# Side-chain requirements of a minibinder against the clostridial protease Prp

The binding site on Prp, the ribosomal processing cysteine protease of Clostridia, posed the problem of recognising a largely helical surface with few distinctive chemical groups. Alanine, glycine and threonine lay among larger aliphatic residues, with only scattered charges. A 91-residue minibinder was mutated against this site, and each mutant was built on and compared with the running best. All structures and binding effects described here were predicted by computation, and none was measured.

Target sequence: MIKVEFFVDAGDNIRGFSIKGHAEYAEYGRDIVCAAVSAVSQTAVIGLQKLLGKKPEVFQEKGKLVCMLPKDLDGEERKIGEVVFKTMYYGLEAIKNEYEGYLSLIWRRCES

Starting binder sequence: HFRRRYRSIARFFGLDDEELKDFIEALKDPKIAMALLGLFRVMAKNLDLTKEQKEELRDILREIKDIVKENMDNPDEIVDAIDEIMDILAQ

The predicted pose of the binder on its target:
């Protein structure tokens, strides 16, 4: 199962996301659910890197991707981040609804 | 050869041959295709892209359109979305 978590702060600002695990829809290297989640998430990260003056913090290793917005974004950059993350979320939600049991998609409240 | 035919996709996403096959197979699903195109639309509308960067995205979108036309039962909505994004990038 792929676990996708979107992080929101106390003001309901989207702070970032983490993606961990494998869908196990098919054998490794033949898994369309993993490919779909990777394509959507990678496009979102690339978009944020090009759209924001202050770049997101990105950590990536095998089976794990984390992307977090800088804390000091201005109002315009926050809106850009929100639109990108919401678009990513709705895309992943559509995938989750078609491939139930292979993708979990949750919102998580962070302290700061 | 898949990599030659879809080299813009392979380069943009950093895909080897097996990953590219998975990507192409995933794009046969209209919901997956539309999710990805939503993000390309955001990029096209909001990025101050160079002429070269715009052409790279248009090349990726042409490759996606070929996949969709060849593999989906009812590609019209997805093709229309691709064409809209390509028009934004042409401006």
């Amino acid at each position: 199962m792929i676990k996708v978590e979107f992080f929101v702060d106390a003001g309901d600002n989207i702070r970032g996301f983490s993606i961990k695990g494998h869908a196990e829809y098919a054998e490794y290297g033949r898994d369309i659910v993993c490919a779909a989640v990777s394509a959507v998430s990678q496009t979102a990260v690339i978009g944020l890197q090009k759209l924001l003056g202050k770049k997101p913090e990105v950590f990536q290793e095998k089976g794990k991707l984390v992307c977090m917005l800088p804390k000091d974004l201005d109002g315009e950059e926050r809106k850009i981040g929100e639109v990108v993350f919401k678009t990513m979320y709705y895309g992943l939600e559509a995938i989750k609804n078609e491939y139930e049991g292979y993708l979990s998609l949750i919102w998580r409240r962070c302290e700061s | 050869h898949f990599r030659r035919r879809y080299r813009s996709i392979a380069r943009f996403f950093g895909l080897d041959d097996e990953e590219l096959k998975d990507f192409i197979e995933a794009l046969k699903d209209p919901k997956i295709a539309m999710a990805l195109l939503g993000l390309f639309r955001v990029m096209a509308k909001n990025l101050d892209l160079t002429k070269e960067q715009k052409e790279e995205l248009r090349d990726i979108l042409r490759e996606i359109k070929d996949i969709v036309k060849e593999n989906m039962d009812n590609p019209d909505e997805i093709v229309d979305a691709i064409d809209e994004i390509m028009d934004i990038l042409a401006q």

(1) The mutation p.Ala26Trp replaced a residue in binder helix 2 that grazed target Ile32 and Ala36. The model estimated that it greatly diminished binding, and it was discarded. No reliable complex emerged, perhaps because an indole ring could not fit where a methyl group had sat.

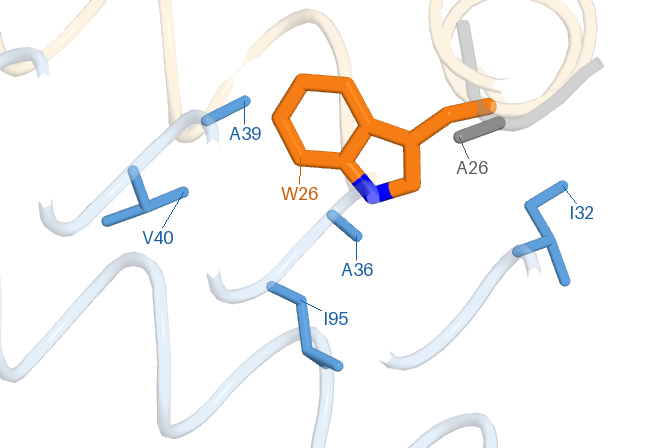
Binder mutation p.Ala26Trp, with the old side chain in gray, the new one in orange, and target Ile32, Ala36, Ala39, Val40 and Ile95 in blue. Here and below, any dashes link polar atoms that lie close in one sampled model; the text counts only contacts that most of the models share.

(2) In a binder loop, p.Asp29Trp removed a carboxylate that hydrogen-bonded to target Tyr99 and lay near the like charge of target Glu98. The mutation was predicted to disfavor binding and was dropped. The mutant could not be placed with confidence, suggesting that the added bulk outweighed any relief of repulsion.

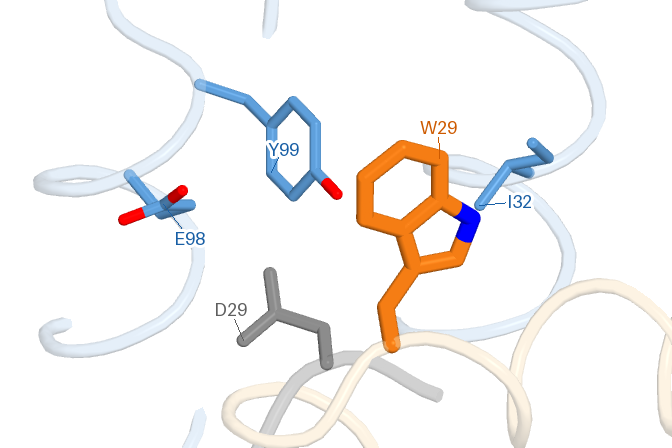
Mutation p.Asp29Trp with target Ile32, Glu98 and Tyr99.

(3) In binder helix 3, p.Leu36Tyr altered a residue resting on target Ala39 and Thr43. What it produced in the model was much weaker binding, so leucine stayed. The bound arrangement was uncertain; a rigid, polar-tipped ring probably suited this closely packed patch poorly.

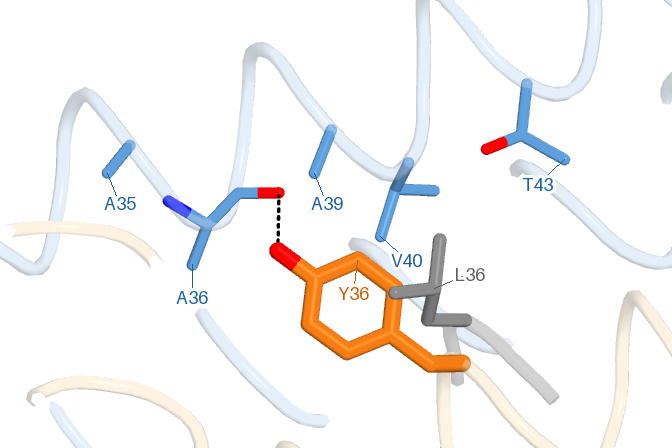
Mutation p.Leu36Tyr with target Ala35, Ala36, Ala39, Val40 and Thr43.

(4) One turn along the helix, p.Leu39Phe enlarged a side chain nestled among target Val40, Thr43, Ala44 and Thr87. After this mutation the binder showed a large loss in predicted affinity, and the running best stood. No dependable binding mode was found, possibly because the pocket matched a branched aliphatic group better than a flat ring.

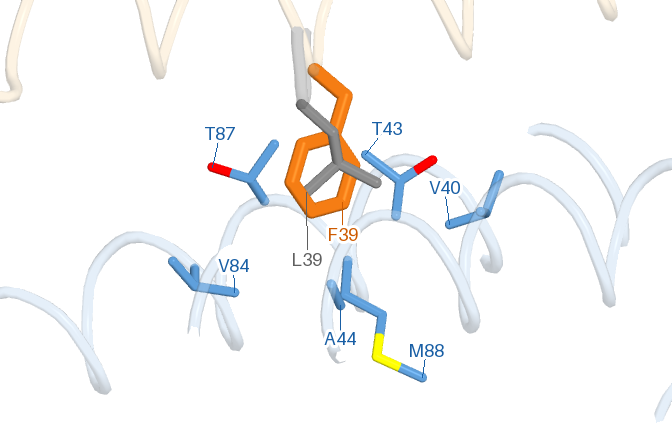
Mutation p.Leu39Phe with target Val40, Thr43, Ala44, Val84, Thr87 and Met88.

(5) The mutation p.Met43Arg changed a binder helix 3 residue lying against target Gly47. Binding was expected to decrease sharply, and methionine was kept. The model did not settle on a complex. Glycine leaves a helix surface open to close packing, and burying a charge there was probably costly.

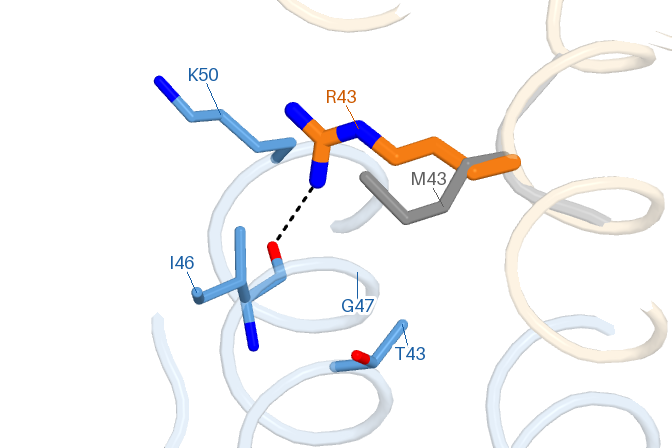
Mutation p.Met43Arg with target Thr43, Ile46, Gly47 and Lys50.

(6) In binder helix 1, p.Phe12Tyr/p.Phe13Leu replaced rings that contacted target Ile46 and Ala39, respectively. The computed verdict was a much improved binder, which became the running best. Both new residues kept their predecessors' partners, so the contacts did not explain the gain, and this mutant alone could not apportion it.

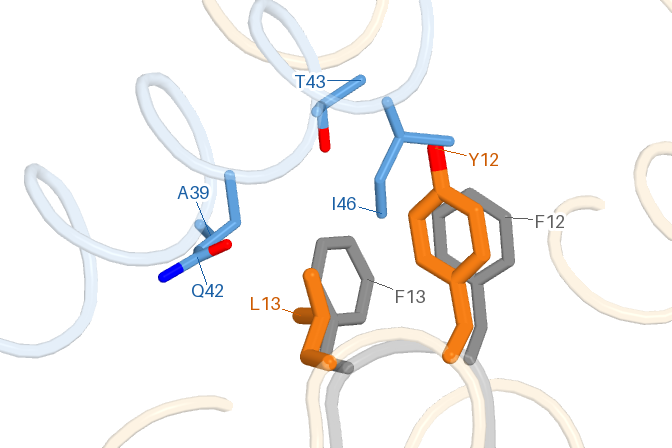
Mutations p.Phe12Tyr/p.Phe13Leu with target Ala39, Gln42, Thr43 and Ile46.

(7) In helix 3, p.Leu39Glu/p.Phe40Pro changed binder Leu39, seated among target Val40, Thr43, Ala44 and Thr87, and binder Phe40, which touched target Thr43. The model estimated greatly diminished binding, and the pair was rejected. The glutamate met target Ala44, Val84 and Thr87 and hydrogen-bonded to the backbone of target Met88, while the proline made no lasting contact. Binder Lys31 gained a salt bridge to target Glu98, and binder Ala26 lost contact with target Ile32. A buried charge, a distorted helix or both may have been responsible.

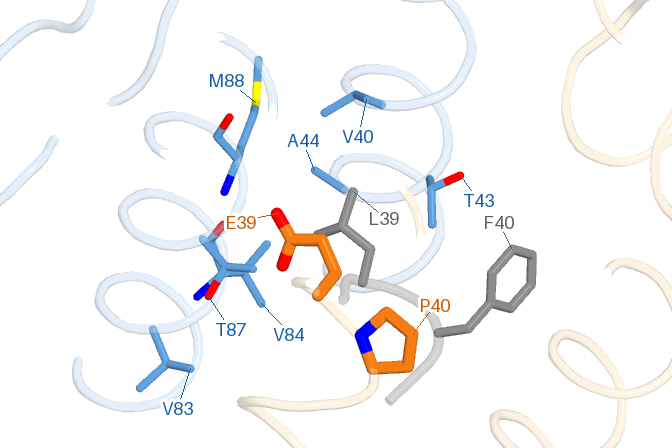
Mutations p.Leu39Glu/p.Phe40Pro with target Val40, Thr43, Ala44, Val83, Val84, Thr87 and Met88.

(8) The pair p.Phe23Ser/p.Ala35Ser replaced a binder helix 2 ring on target Ala39 and a helix 3 methyl group on target Gly91. Together they were predicted to disfavor binding strongly, and neither was retained. No trustworthy complex resulted. Both put hydroxyl groups at nonpolar contacts, and either could have caused the loss.

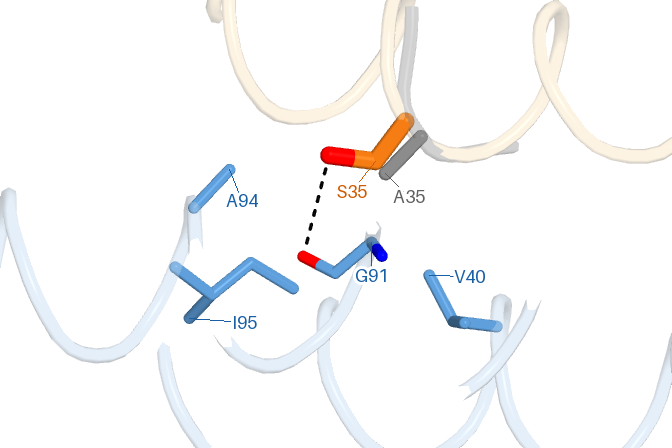
Mutation p.Ala35Ser with target Val40, Gly91, Ala94 and Ile95.

(9) Early in binder helix 3, p.Lys31Gln neutralised a residue that leaned on target Glu98. The result was tighter predicted binding and a new running best. The glutamine only brushed target Ala94 and Glu98, and these contacts offered no clear reason why losing a positive charge beside an acid should help.

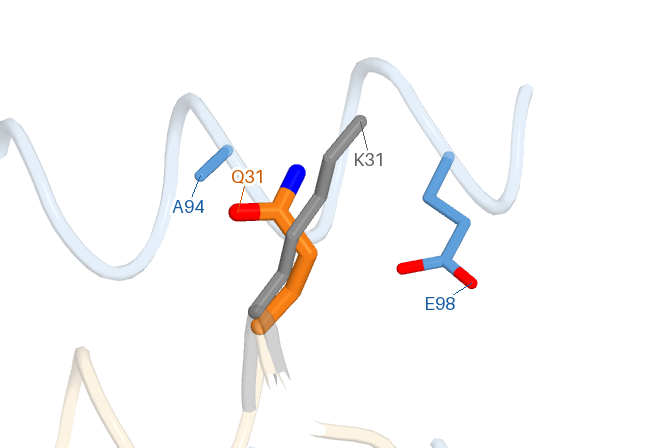
Mutation p.Lys31Gln with target Ala94 and Glu98.

(10) The reversion p.Tyr12Phe removed the hydroxyl from the binder helix 1 ring on target Ile46. Afterwards the binder showed a gain in predicted affinity and was carried forward. The ring kept its partner, while target Lys50 gained contact with binder Leu47 and lost a salt bridge to binder Glu56. The preference for phenylalanine, plausible beside a nonpolar residue, implied that p.Phe13Leu had supplied the gain in mutant 6.

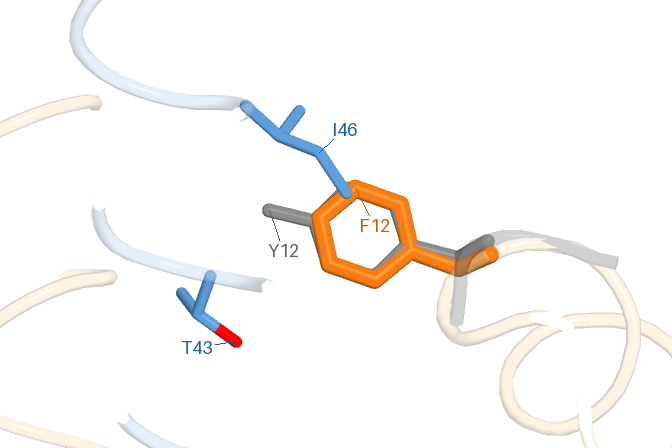
Mutation p.Tyr12Phe with target Thr43 and Ile46.

(11) In binder helix 2, p.Asp22Pro replaced a residue then in marginal contact with target Asp31 and Ala35. Binding was expected to decrease relative to the running best, so aspartate remained. Proline packed against target Gly29, Arg30 and Ala35, but its strain on the helical backbone may have cost more than these contacts returned.

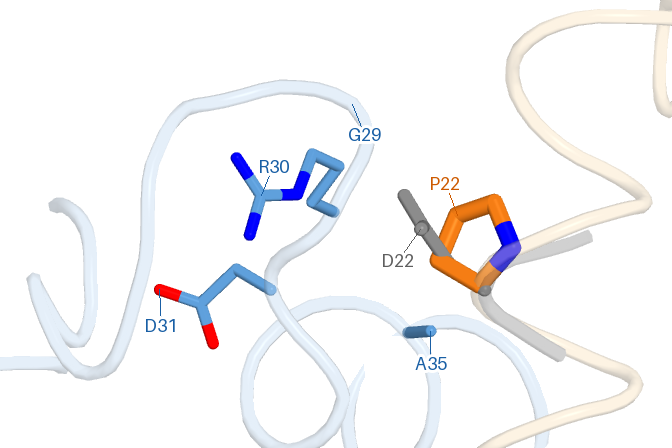
Mutation p.Asp22Pro with target Gly29, Arg30, Asp31 and Ala35.

(12) The pair p.Phe12Val/p.Leu13Thr shortened the binder helix 1 residues covering target Ile46 and Ala39. The predicted verdict was a severely impaired binder, which was set aside. Its position on the target was unresolved. Small β-branched residues probably reached this surface less well and may also have destabilised the helix.

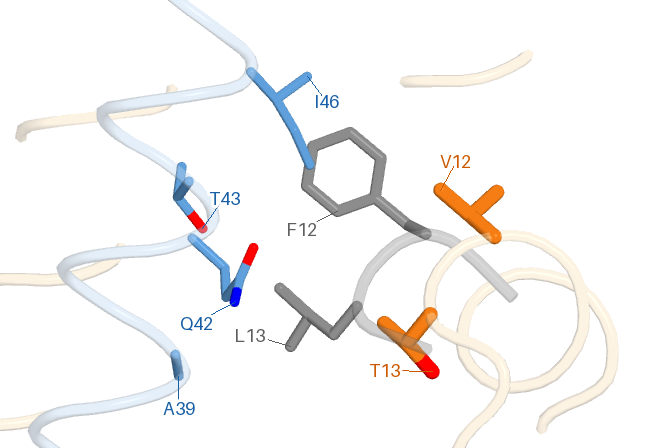
Mutant p.Phe12Val/p.Leu13Thr superimposed on the earlier design's pose, with target Ala39, Gln42, Thr43 and Ile46.

(13) The mutation p.Leu39Ser truncated the binder helix 3 residue surrounded by target Val40, Thr43, Ala44 and Thr87. The model estimated a steep fall in binding, and leucine was again retained. Serine reached only target Thr43, and binder Ile32 lost contact with target Ile95. Together with mutants 4 and 7, this suggested a pocket selective for both the shape and the nonpolar character of leucine.

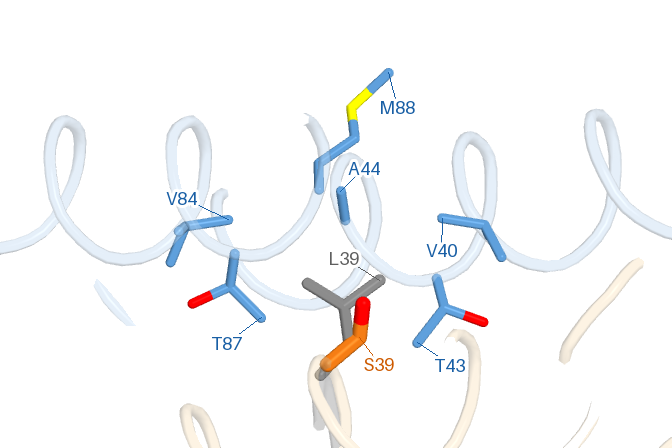
Mutation p.Leu39Ser with target Val40, Thr43, Ala44, Val84, Thr87 and Met88.

(14) The mutation p.Leu49Glu charged a binder loop position that had no persistent target contact. It was predicted to favor binding and entered the running best. Glutamate likewise found no stable partner, but binder Leu39 and Asn46 gained contacts with target Met88 and Leu51, respectively, while binder Ala26 lost target Ile32. The benefit was probably indirect, perhaps a small change in how helix 3 sat.

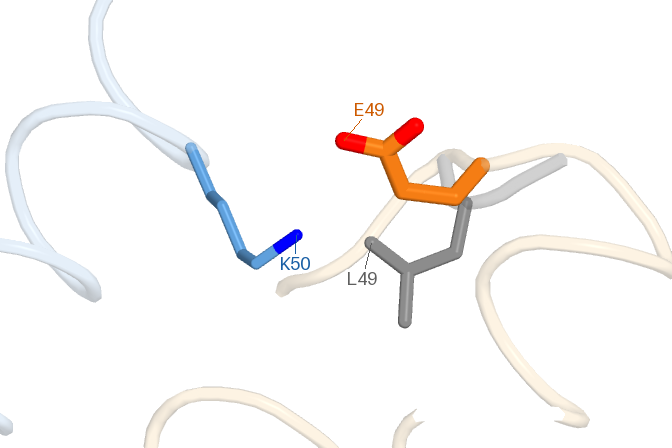
Mutation p.Leu49Glu with target Lys50.

(15) Nearby, p.Leu47Glu replaced a binder loop residue resting against target Lys50 and Leu51. It produced essentially unaltered binding in the model and was not adopted. Glutamate made no sustained contact, even with the lysine, suggesting that the leucine's packing had contributed little.

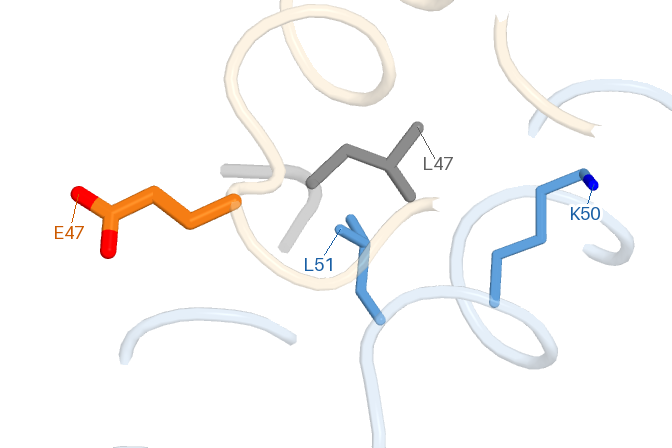
Mutation p.Leu47Glu with target Lys50 and Leu51.

(16) The mutation p.Asp29Glu lengthened the binder loop acid that touched and hydrogen-bonded to target Tyr99, close to target Glu98. The mutant showed near parity in predicted affinity with the running best, which was kept. Glutamate remained near the like charge, and both it and binder Ile32 lost target Tyr99, while binder Ala26 regained target Ile32. The hydrogen bond thus appeared dispensable, consistent with bulk being the difficulty in mutant 2.

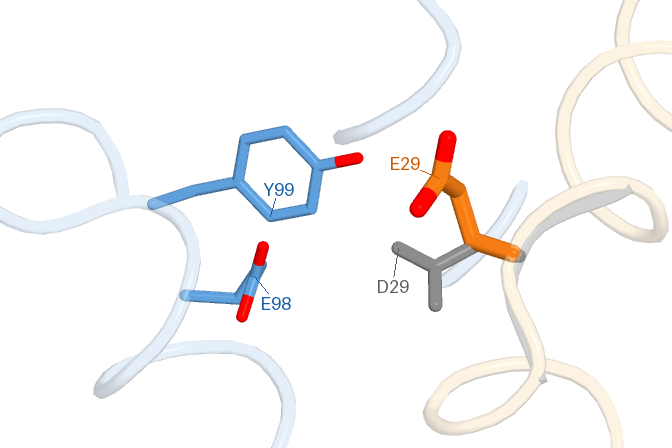
Mutation p.Asp29Glu with target Glu98 and Tyr99.

(17) The pair p.Glu19Arg/p.Leu47Met changed a binder helix 2 residue with no regular target partner and the loop leucine on target Lys50 and Leu51. Binding was expected to stay about level, and neither mutation was carried forward. Arginine remained unengaged and methionine only skimmed the leucine's former partners, suggesting that both positions were tolerant.

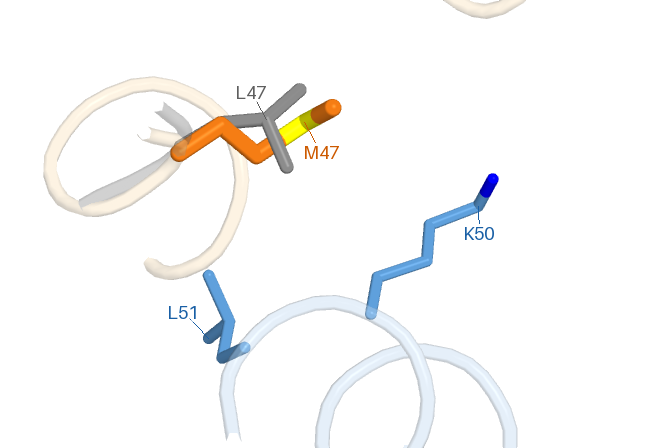
Mutation p.Leu47Met with target Lys50 and Leu51.

(18) In binder helix 2, p.Phe23Trp/p.Glu25Lys altered residues lying on target Ala39 and Ile32, respectively. The computed verdict was a greatly impaired binder, leaving the running best unchanged. Tryptophan still met target Ala39, whereas lysine scarcely reached target Ile32. The larger ring, the reversed charge or the looser packing could each have contributed.

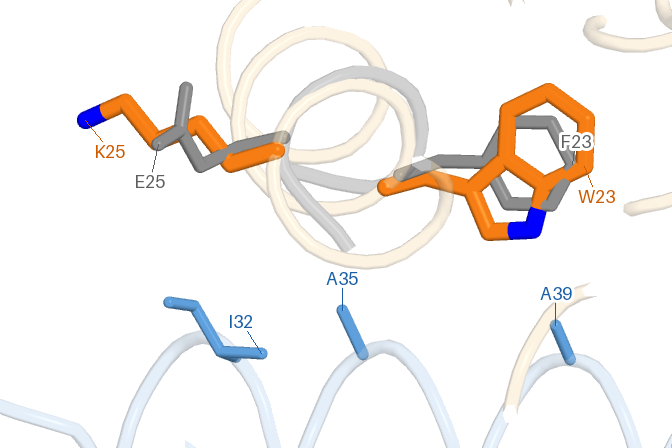
Mutations p.Phe23Trp/p.Glu25Lys with target Ile32, Ala35 and Ala39.

The best design overall was mutant 14, which differed from the start by p.Phe13Leu/p.Lys31Gln/p.Leu49Glu. Its interface was modelled with confidence, and it was predicted to bind far better than the starting design.

Final binder sequence: HFRRRYRSIARFLGLDDEELKDFIEALKDPQIAMALLGLFRVMAKNLDETKEQKEELRDILREIKDIVKENMDNPDEIVDAIDEIMDILAQ

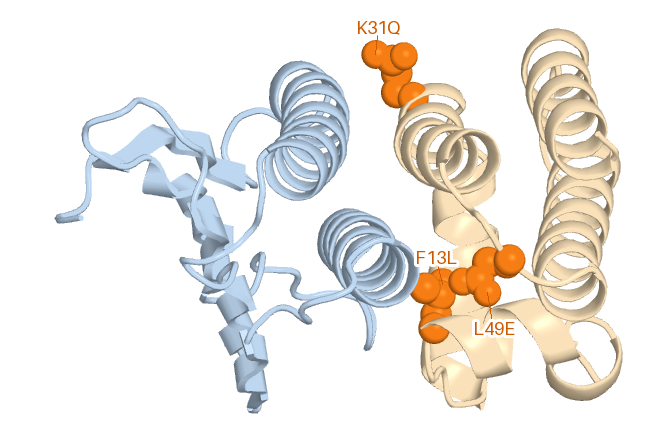
The whole final complex, with the target in pale blue, the binder in pale orange and the side chains that differ from the start as orange spheres.

The predictions favored a nonpolar interface of closely matched size, carried by binder helix 3. Leu39 occupied the pocket formed by target Val40, Thr43, Ala44, Thr87 and Met88, while binder Leu36 covered target Ala39 and Thr43, and binder Met43 lay over target Gly47. Binder Ile32, Ala35, Phe40 and Val42 completed this face, although none was mutated alone. On the binder's other helices, the preferred residues were phenylalanine at 12, apparently leucine at 13, and a small alanine at 26, with Phe23 and Glu25 supported only by paired mutations.

At the binder's periphery, the predictions favored neutral glutamine at 31 and glutamate at 49, accepted either acid at 29, and tolerated variation at 19 and 47. They argued against enlarging the closely packed side chains into bulkier aromatics, shrinking or charging the nonpolar core contacts, and placing proline in the interface helices.